# Side-chain chemistry in a minibinder for a Pedobacter hydrolase

The target is a lipid-binding hydrolase from Pedobacter, possibly a single domain of that protein. Its site combines aromatic and aliphatic side chains with acidic loops, and faces a 64-residue minibinder.

Target sequence: MKKYFYILILFVLSISACKKEEPVGGTAVQDLSGEWWVQIDGAGDYYGISTYNTADNSSSQMWLNLTNFWGNANNTVFGKVNVNVDNKTLSGAKIANAGNYPGGITFTVTNGKITPGGAVGPSSKAPTDAITLDVEFSDDAGTVYHLKGYHRTKFVGDDH

Starting binder: GERVQKFRYKKSNLLLLIEKDGKYIVRLAYVGSNVKPYDKTFTDLEEAEAYAEKMIKRFGFKPE

Predicted complex (target, then binder):
Amino acid sequence: MKKYFYILILFVLSISACKKEEPVGGTAVQDLSGEWWVQIDGAGDYYGISTYNTADNSSSQMWLNLTNFWGNANNTVFGKVNVNVDNKTLSGAKIANAGNYPGGITFTVTNGKITPGGAVGPSSKAPTDAITLDVEFSDDAGTVYHLKGYHRTKFVGDDH
Amino acid sequence: GERVQKFRYKKSNLLLLIEKDGKYIVRLAYVGSNVKPYDKTFTDLEEAEAYAEKMIKRFGFKPE
Repeated sequence: MKKYFYILILFVLSISACKKEEPVGGTAVQDLSGEWWVQIDGAGDYYGISTYNTADNSSSQMWLNLTNFWGNANNTVFGKVNVNVDNKTLSGAKIANAGNYPGGITFTVTNGKITPGGAVGPSSKAPTDAITLDVEFSDDAGTVYHLKGYHRTKFVGDDH
Repeated sequence: GERVQKFRYKKSNLLLLIEKDGKYIVRLAYVGSNVKPYDKTFTDLEEAEAYAEKMIKRFGFKPE
């Protein structure tokens, strides 16, 4: 318990130091990035997905990690999607998996959209961003999964 | 008649392997929801079972 307190203090001090040095702004896709809880057709159980910046901080692409939807810790699924930061959209056709999920799979993302303030945490009712996307996988061709969900909140009651 | 094998992920998501009228349906459905299920229909049991097994491993379904 005491060791976690010191870890938290060090983390906070690091953030403060960056701000005092006129911190560099966030990533080019920061408004589209995060951890998301999604449901197939907005119903049933939740799956975690995530979005994040590329190493070169692209403004036109970001990583989409689908490992906790279409894979697992040992069989990962992720790839670069095209984004429009101003319109908050994401898409990509036959994206080659950059992870190690077997079979050399590809996935296709259509109708991807992030809506600021478009959702609430299901337990906390705190406002958060909405995400929707349609995903099709090459090893289940012809089935389009309509994913709908929300950006993870700070409240543990909204986690799945 | 109709035979149904049923698998559950956590609380709500169900995978069903349904044998009816010489056909096999692998269905992804939701407990307590009116949302239409995702169905994939097969005429060959081995193909339906292979697809169901892949879905079970992928989504972490467990026998109910």

Initially, the binder's strands meet the target around Ile40, Asp41 and Asp45, while its helix lies against target Trp70, Asp139 and Asp140. All structures and effects described here come from computation, not experiment. Each candidate is made from, and compared with, the best design so far, termed the current lead.

## 1. K40A and F59Y

When K40A and F59Y are introduced into the starting binder, predicted binding declines sharply. No reliable pose emerges. Alanine cannot form Lys40's salt bridge to target Asp140, and tyrosine adds a hydroxyl where Phe59 nestles among target Ile40, Tyr47, Phe69, Trp70 and Tyr145. Either change could be responsible.

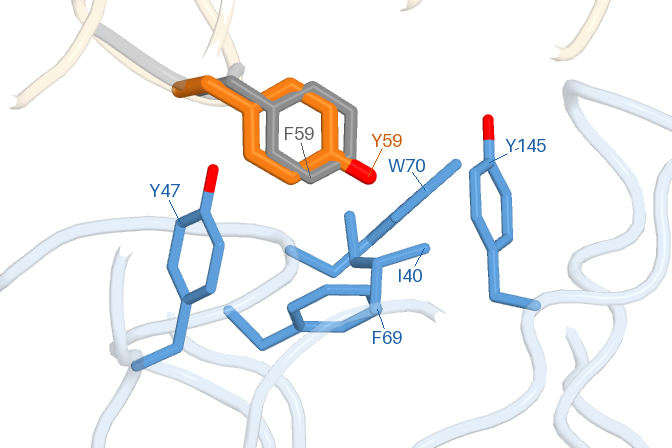
F59Y overlaid on the earlier pose near target Ile40, Tyr47, Phe69, Trp70 and Tyr145, with the old side chain gray, the new orange and target residues blue. Dashes in these pictures mark polar contacts in a single prediction; some don't hold up in repeat predictions, and the text doesn't count them.

## 2. M55E and R58T

M55E with R58T is strongly unfavorable for predicted binding. The binder's placement becomes uncertain. On its helix, Arg58 originally rests on target Trp70, hydrogen-bonds to Tyr101 and pairs with Asp139 and Asp140, a reach that threonine probably cannot match. Glu55 also puts negative charge where methionine grazes target Asp140.

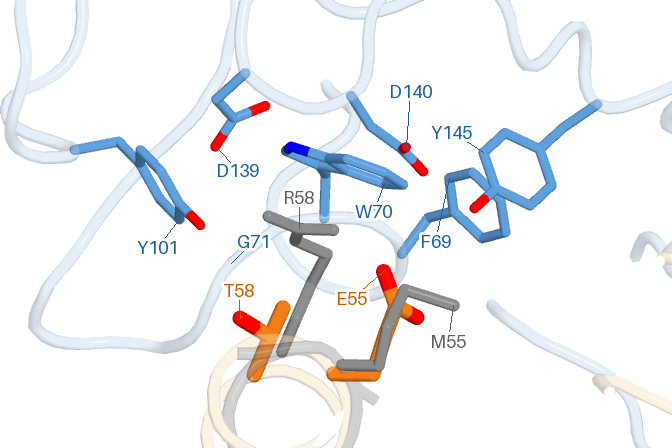
R58T and M55E overlaid on the earlier pose near target Trp70, Tyr101, Asp139 and Asp140.

## 3. G32N, E46K and K54M

Together, G32N, E46K and K54M push predicted binding upward. Binder positions 32 and 46 make no lasting contact before or after. On the helix, Met54 brushes target Asp139 and Asp140, which lysine does not engage, while Arg58 loses its salt bridge to Asp140. These contacts scarcely explain the gain. All three mutations carry forward.

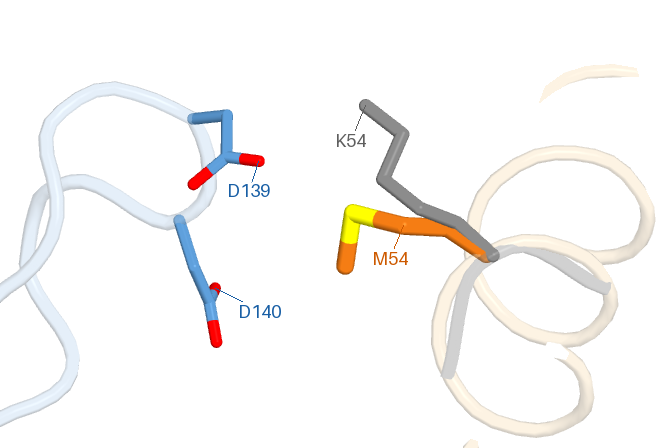
K54M beside target Asp139 and Asp140.

## 4. N13G and Y30F

With N13G and Y30F in the current lead, predicted binding declines. Glycine forfeits Asn13's hydrogen bonds to target Asp45 and Tyr47, and binder residues 11 and 12 also lose their backbone bonds to Asp45. Phe30 preserves tyrosine's packing against target Ile40 and Ala43, so disruption around Asp45 seems the likelier cause.

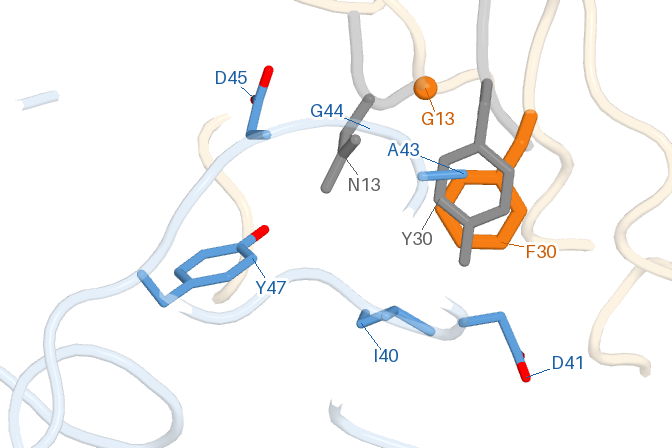
Y30F and N13G near target Ile40, Ala43, Asp45 and Tyr47.

## 5. S12G and Y30H

S12G with Y30H is unfavorable for modelled binding. Gly12 keeps the backbone bond to target Asp45 but lacks serine's contact with Gly44. His30 retains packing on target Ile40 and Ala43 and gains a hydrogen bond to Asp41, while binder Tyr38 loses target Thr143 and Val144 and settles against His146. Smaller side chains may support these strands less well.

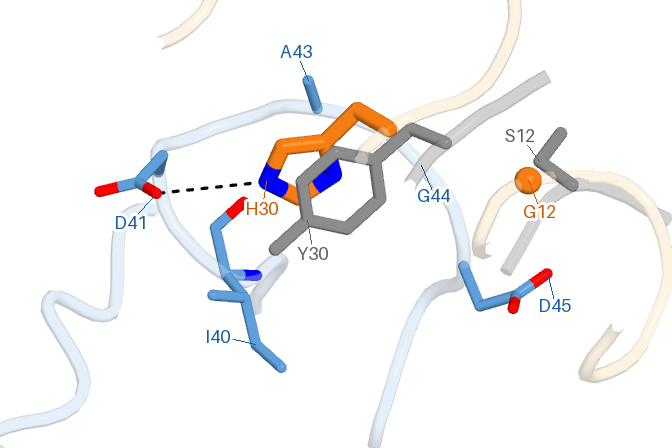
Y30H and S12G near target Ile40, Asp41, Ala43, Gly44 and Asp45.

## 6. Y38R and T43D

Y38R and T43D push predicted binding sharply upward. On the fourth strand, Arg38 replaces tyrosine's hydrogen bond to target Asp41 with a salt bridge, still contacting Ile40 and the Val144 backbone. Binder Leu28 now reaches target Ile40, and Tyr30 bonds to Asp41. Binder position 43 makes no steady contact either way, so charge pairing is the plausible, though not isolated, explanation. Both mutations enter the current lead.

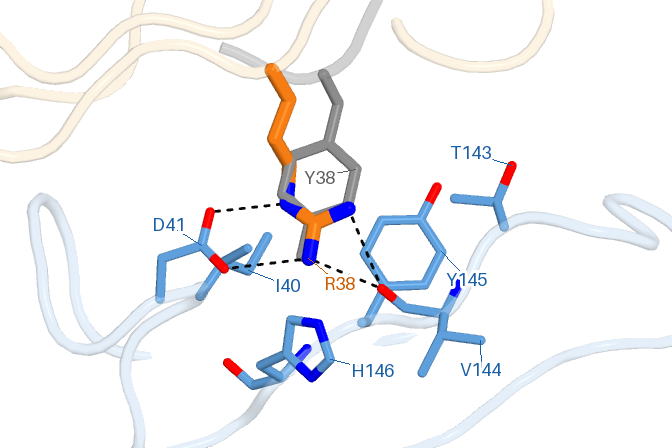
Y38R near target Ile40, Asp41 and Val144.

## 7. S12D and R38K

When S12D and R38K are introduced, predicted binding falls steeply. Asp12 loses serine's backbone bond to target Asp45 and sets a like charge beside it, probably causing repulsion. Lys38 keeps the salt bridge to target Asp41 but gives up arginine's packing on Ile40 and Asp41, so both changes may contribute.

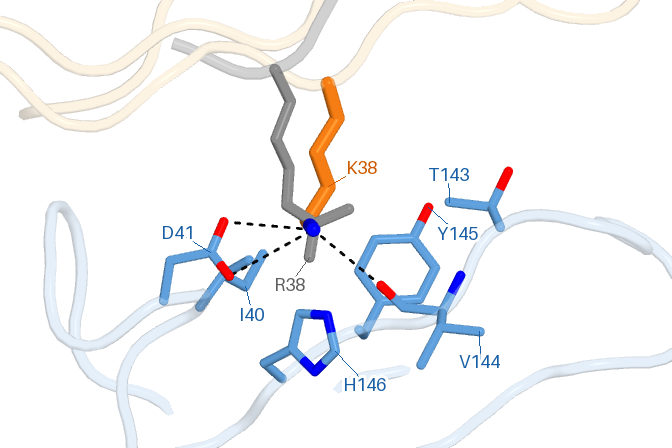
R38K near target Ile40, Asp41, Val144 and Tyr145.

## 8. N13P and L28I

N13P with L28I is highly unfavorable for computed binding. Proline has neither a backbone NH nor a polar side chain, and Asn13's bonds to target Asp45 and Tyr47 dwindle to glancing contact. On the third strand, Ile28 fails to reach target Ile40 as leucine does, suggesting that branching geometry matters.

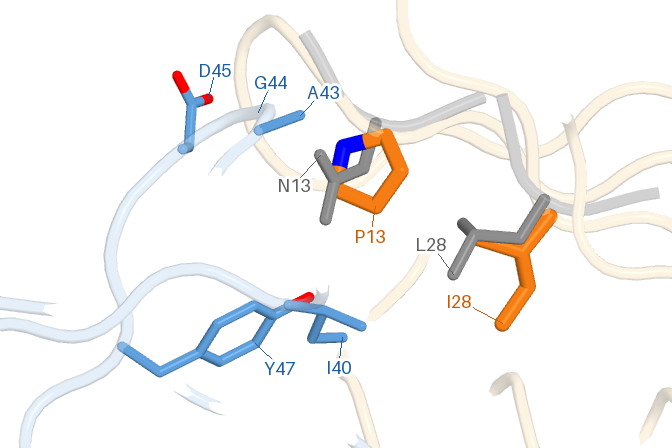
N13P and L28I near target Ile40, Asp45 and Tyr47.

## 9. R38H and Y51S

R38H and Y51S drive predicted binding far downward. His38 hydrogen-bonds to target Asp41 but, shorter and usually neutral, loses the salt bridge and the contacts with Ile40 and Val144. On the helix, Ser51 appears too short to replace tyrosine's packing and hydrogen bond with target Asp140.

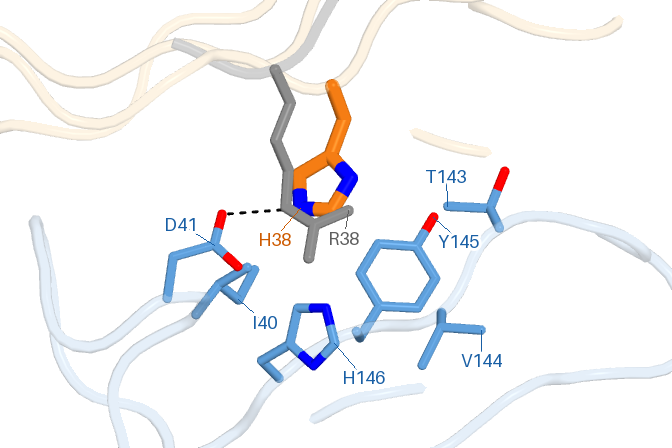
R38H near target Ile40, Asp41 and Val144.

## 10. S12Y and M54F

When S12Y and M54F are introduced, predicted binding improves. Tyr12 retains the backbone bond to target Asp45 and packs against it as well as Gly44. Where Met54 now rests on target Trp70 and Asp140, phenylalanine also covers Asp139. This broader packing seems to outweigh the loss of binder Lys40's salt bridge to Asp140. Both mutations carry forward.

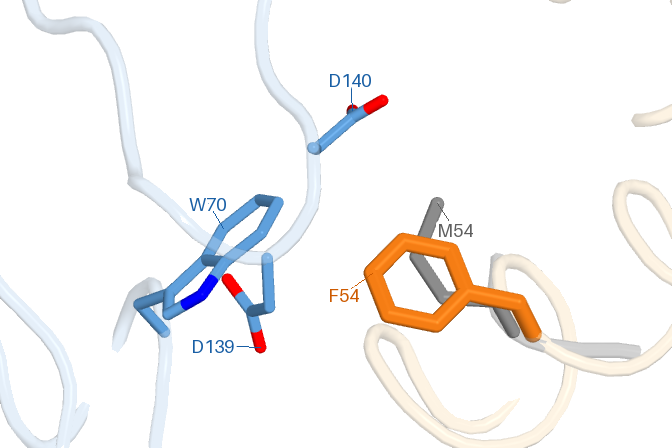
M54F against target Trp70, Asp139 and Asp140.

## 11. N13D, R58K and F59W

The combination of N13D, R58K and F59W is very unfavorable for predicted binding. Asp13 keeps several of asparagine's contacts but brings negative charge close to target Asp45. Lys58 preserves the hydrogen bonds to target Trp70 and Tyr101, though not the packing on Tyr101, and Trp59 touches the same residues as phenylalanine. Repulsion is a plausible cause, although crowding by tryptophan cannot be excluded.

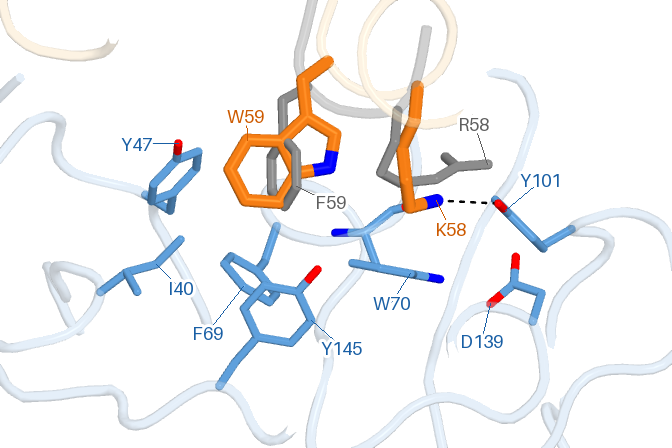
F59W and R58K near target Tyr47, Phe69, Trp70, Tyr101 and Tyr145.

## 12. Y9H, N13P and R58I

Y9H, N13P and R58I send expected binding steeply downward. The model gives no dependable complex, so the explanation rests on the former contacts. Histidine shrinks the ring lying on target Asp45 and Tyr47, proline removes Asn13's hydrogen-bond donors, and isoleucine cannot reproduce Arg58's bonds to target Trp70 and Tyr101.

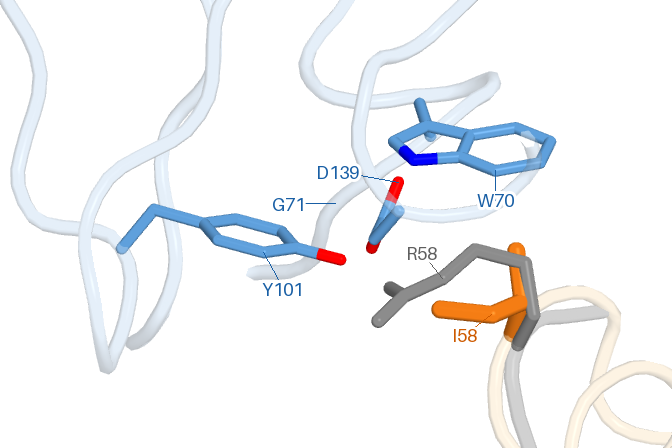
R58I overlaid on the earlier pose near target Trp70 and Tyr101.

## 13. K11Y, Y51W and F54Y

With K11Y, Y51W and F54Y introduced, predicted binding drops greatly. The binder's loop residue 11 keeps its backbone bond to target Asp45. Trp51 still lies against target Asp140 but loses the hydrogen bond, while Tyr54 exchanges phenylalanine's packing for bonds to target Tyr101 and Asp139. Binder Leu28 and Phe59 both lose target Ile40, suggesting that the new polar contacts do not repay the lost packing.

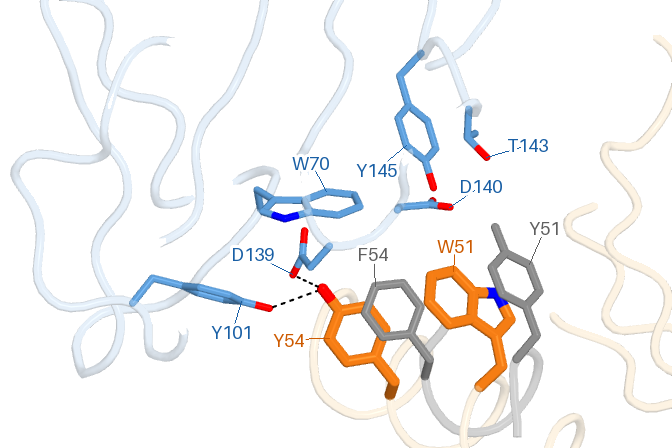
F54Y and Y51W near target Trp70, Tyr101, Asp139 and Asp140.

## 14. Y12N and N13R

Y12N with N13R is strongly unfavorable for modelled binding. The pose is no longer well defined. Asparagine removes the binder ring covering target Gly44 and Asp45. Arginine complements Asp45 in charge, but may be too long to reproduce Asn13's close hydrogen bonding.

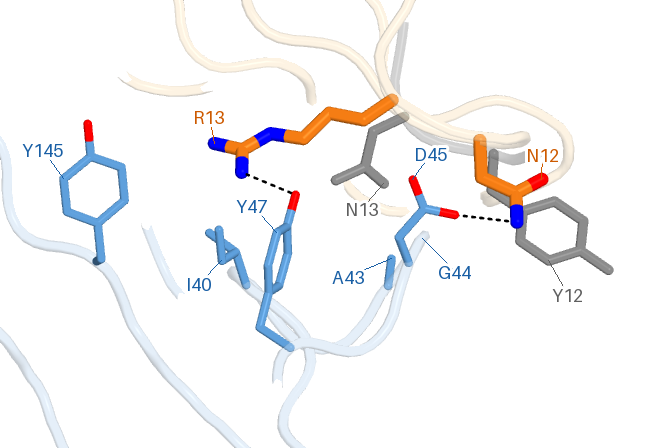
N13R and Y12N near target Gly44, Asp45 and Tyr47.

## 15. S33L and F54N

S33L and F54N push predicted binding far downward. Binder loop position 33 merely shifts a faint contact from target Ala43 to Gly44. Asn54 abandons phenylalanine's packing on target Trp70, Asp139 and Asp140, probably the larger cost. Binder Lys40 regains its salt bridge, but Asn13 loses its bond to target Tyr47, and Tyr30 its bond to Asp41 and packing on Ile40.

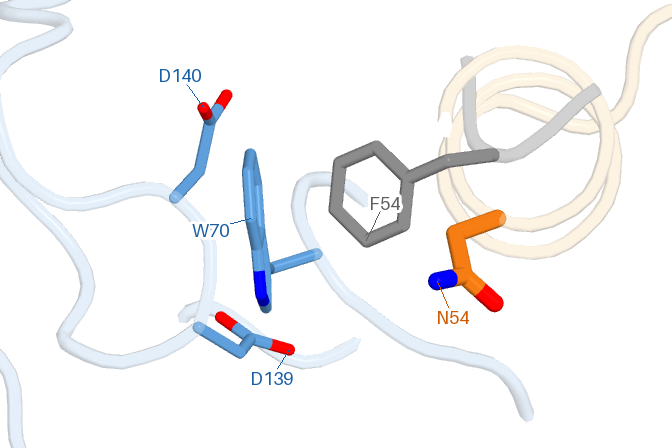
F54N near target Trp70, Asp139 and Asp140.

## 16. N13R and R38K

When N13R and R38K are introduced, predicted binding declines sharply. No trustworthy arrangement is found. Both mutations offer positive charge to a target aspartate, yet they replace Asn13's compact amide at Asp45 and Arg38's broad guanidinium at Asp41. Charge alone appears insufficient, although neither mutation is tested separately.

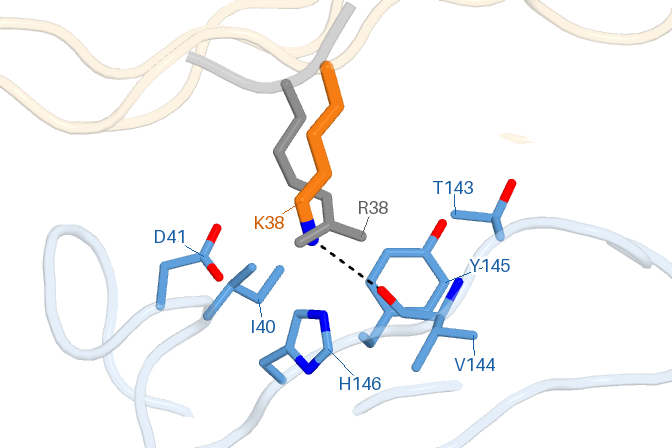
R38K near target Ile40, Asp41, Val144 and Tyr145.

## What the target asks of a binder

The best design is candidate 10, which carries S12Y, G32N, Y38R, T43D, E46K and K54F relative to the start. Its predicted binding is much better than the starting binder's, and its interface is modelled with confidence.

Final binder: GERVQKFRYKKYNLLLLIEKDGKYIVRLAYVNSNVKPRDKTFDDLKEAEAYAEFMIKRFGFKPE

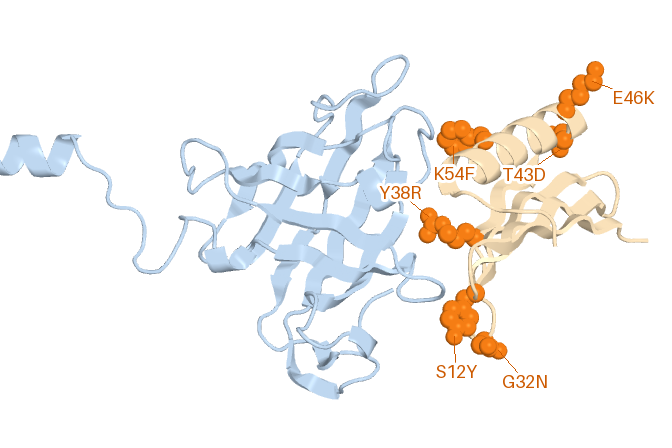
The final complex, with the target pale blue, the binder pale orange and side chains differing from the start as orange spheres.

Because mutations come in groups, individual preferences remain inferences. Around target Asp45, the predictions favor backbone hydrogen bonds from binder residues 11 to 13, a compact neutral amide at 13 and tyrosine packing at 9 and 12. Target Asp41 is best served by Arg38, supported by Tyr30, with Leu28 against target Ile40.

On the binder's helix, the predictions favor Phe59 in the target's hydrophobic cluster, a nonpolar ring at 54 against Trp70, Tyr51 bonding to Asp140, and Arg58 spanning Trp70 and Tyr101. They disfavor acidic residues beside target Asp45, glycine, proline or arginine at binder position 13, polar groups at 54, and shorter side chains at 38, 51 or 58. Acidic as the site is, its modelled preference is for charge delivered with close packing and well-placed hydrogen bonds.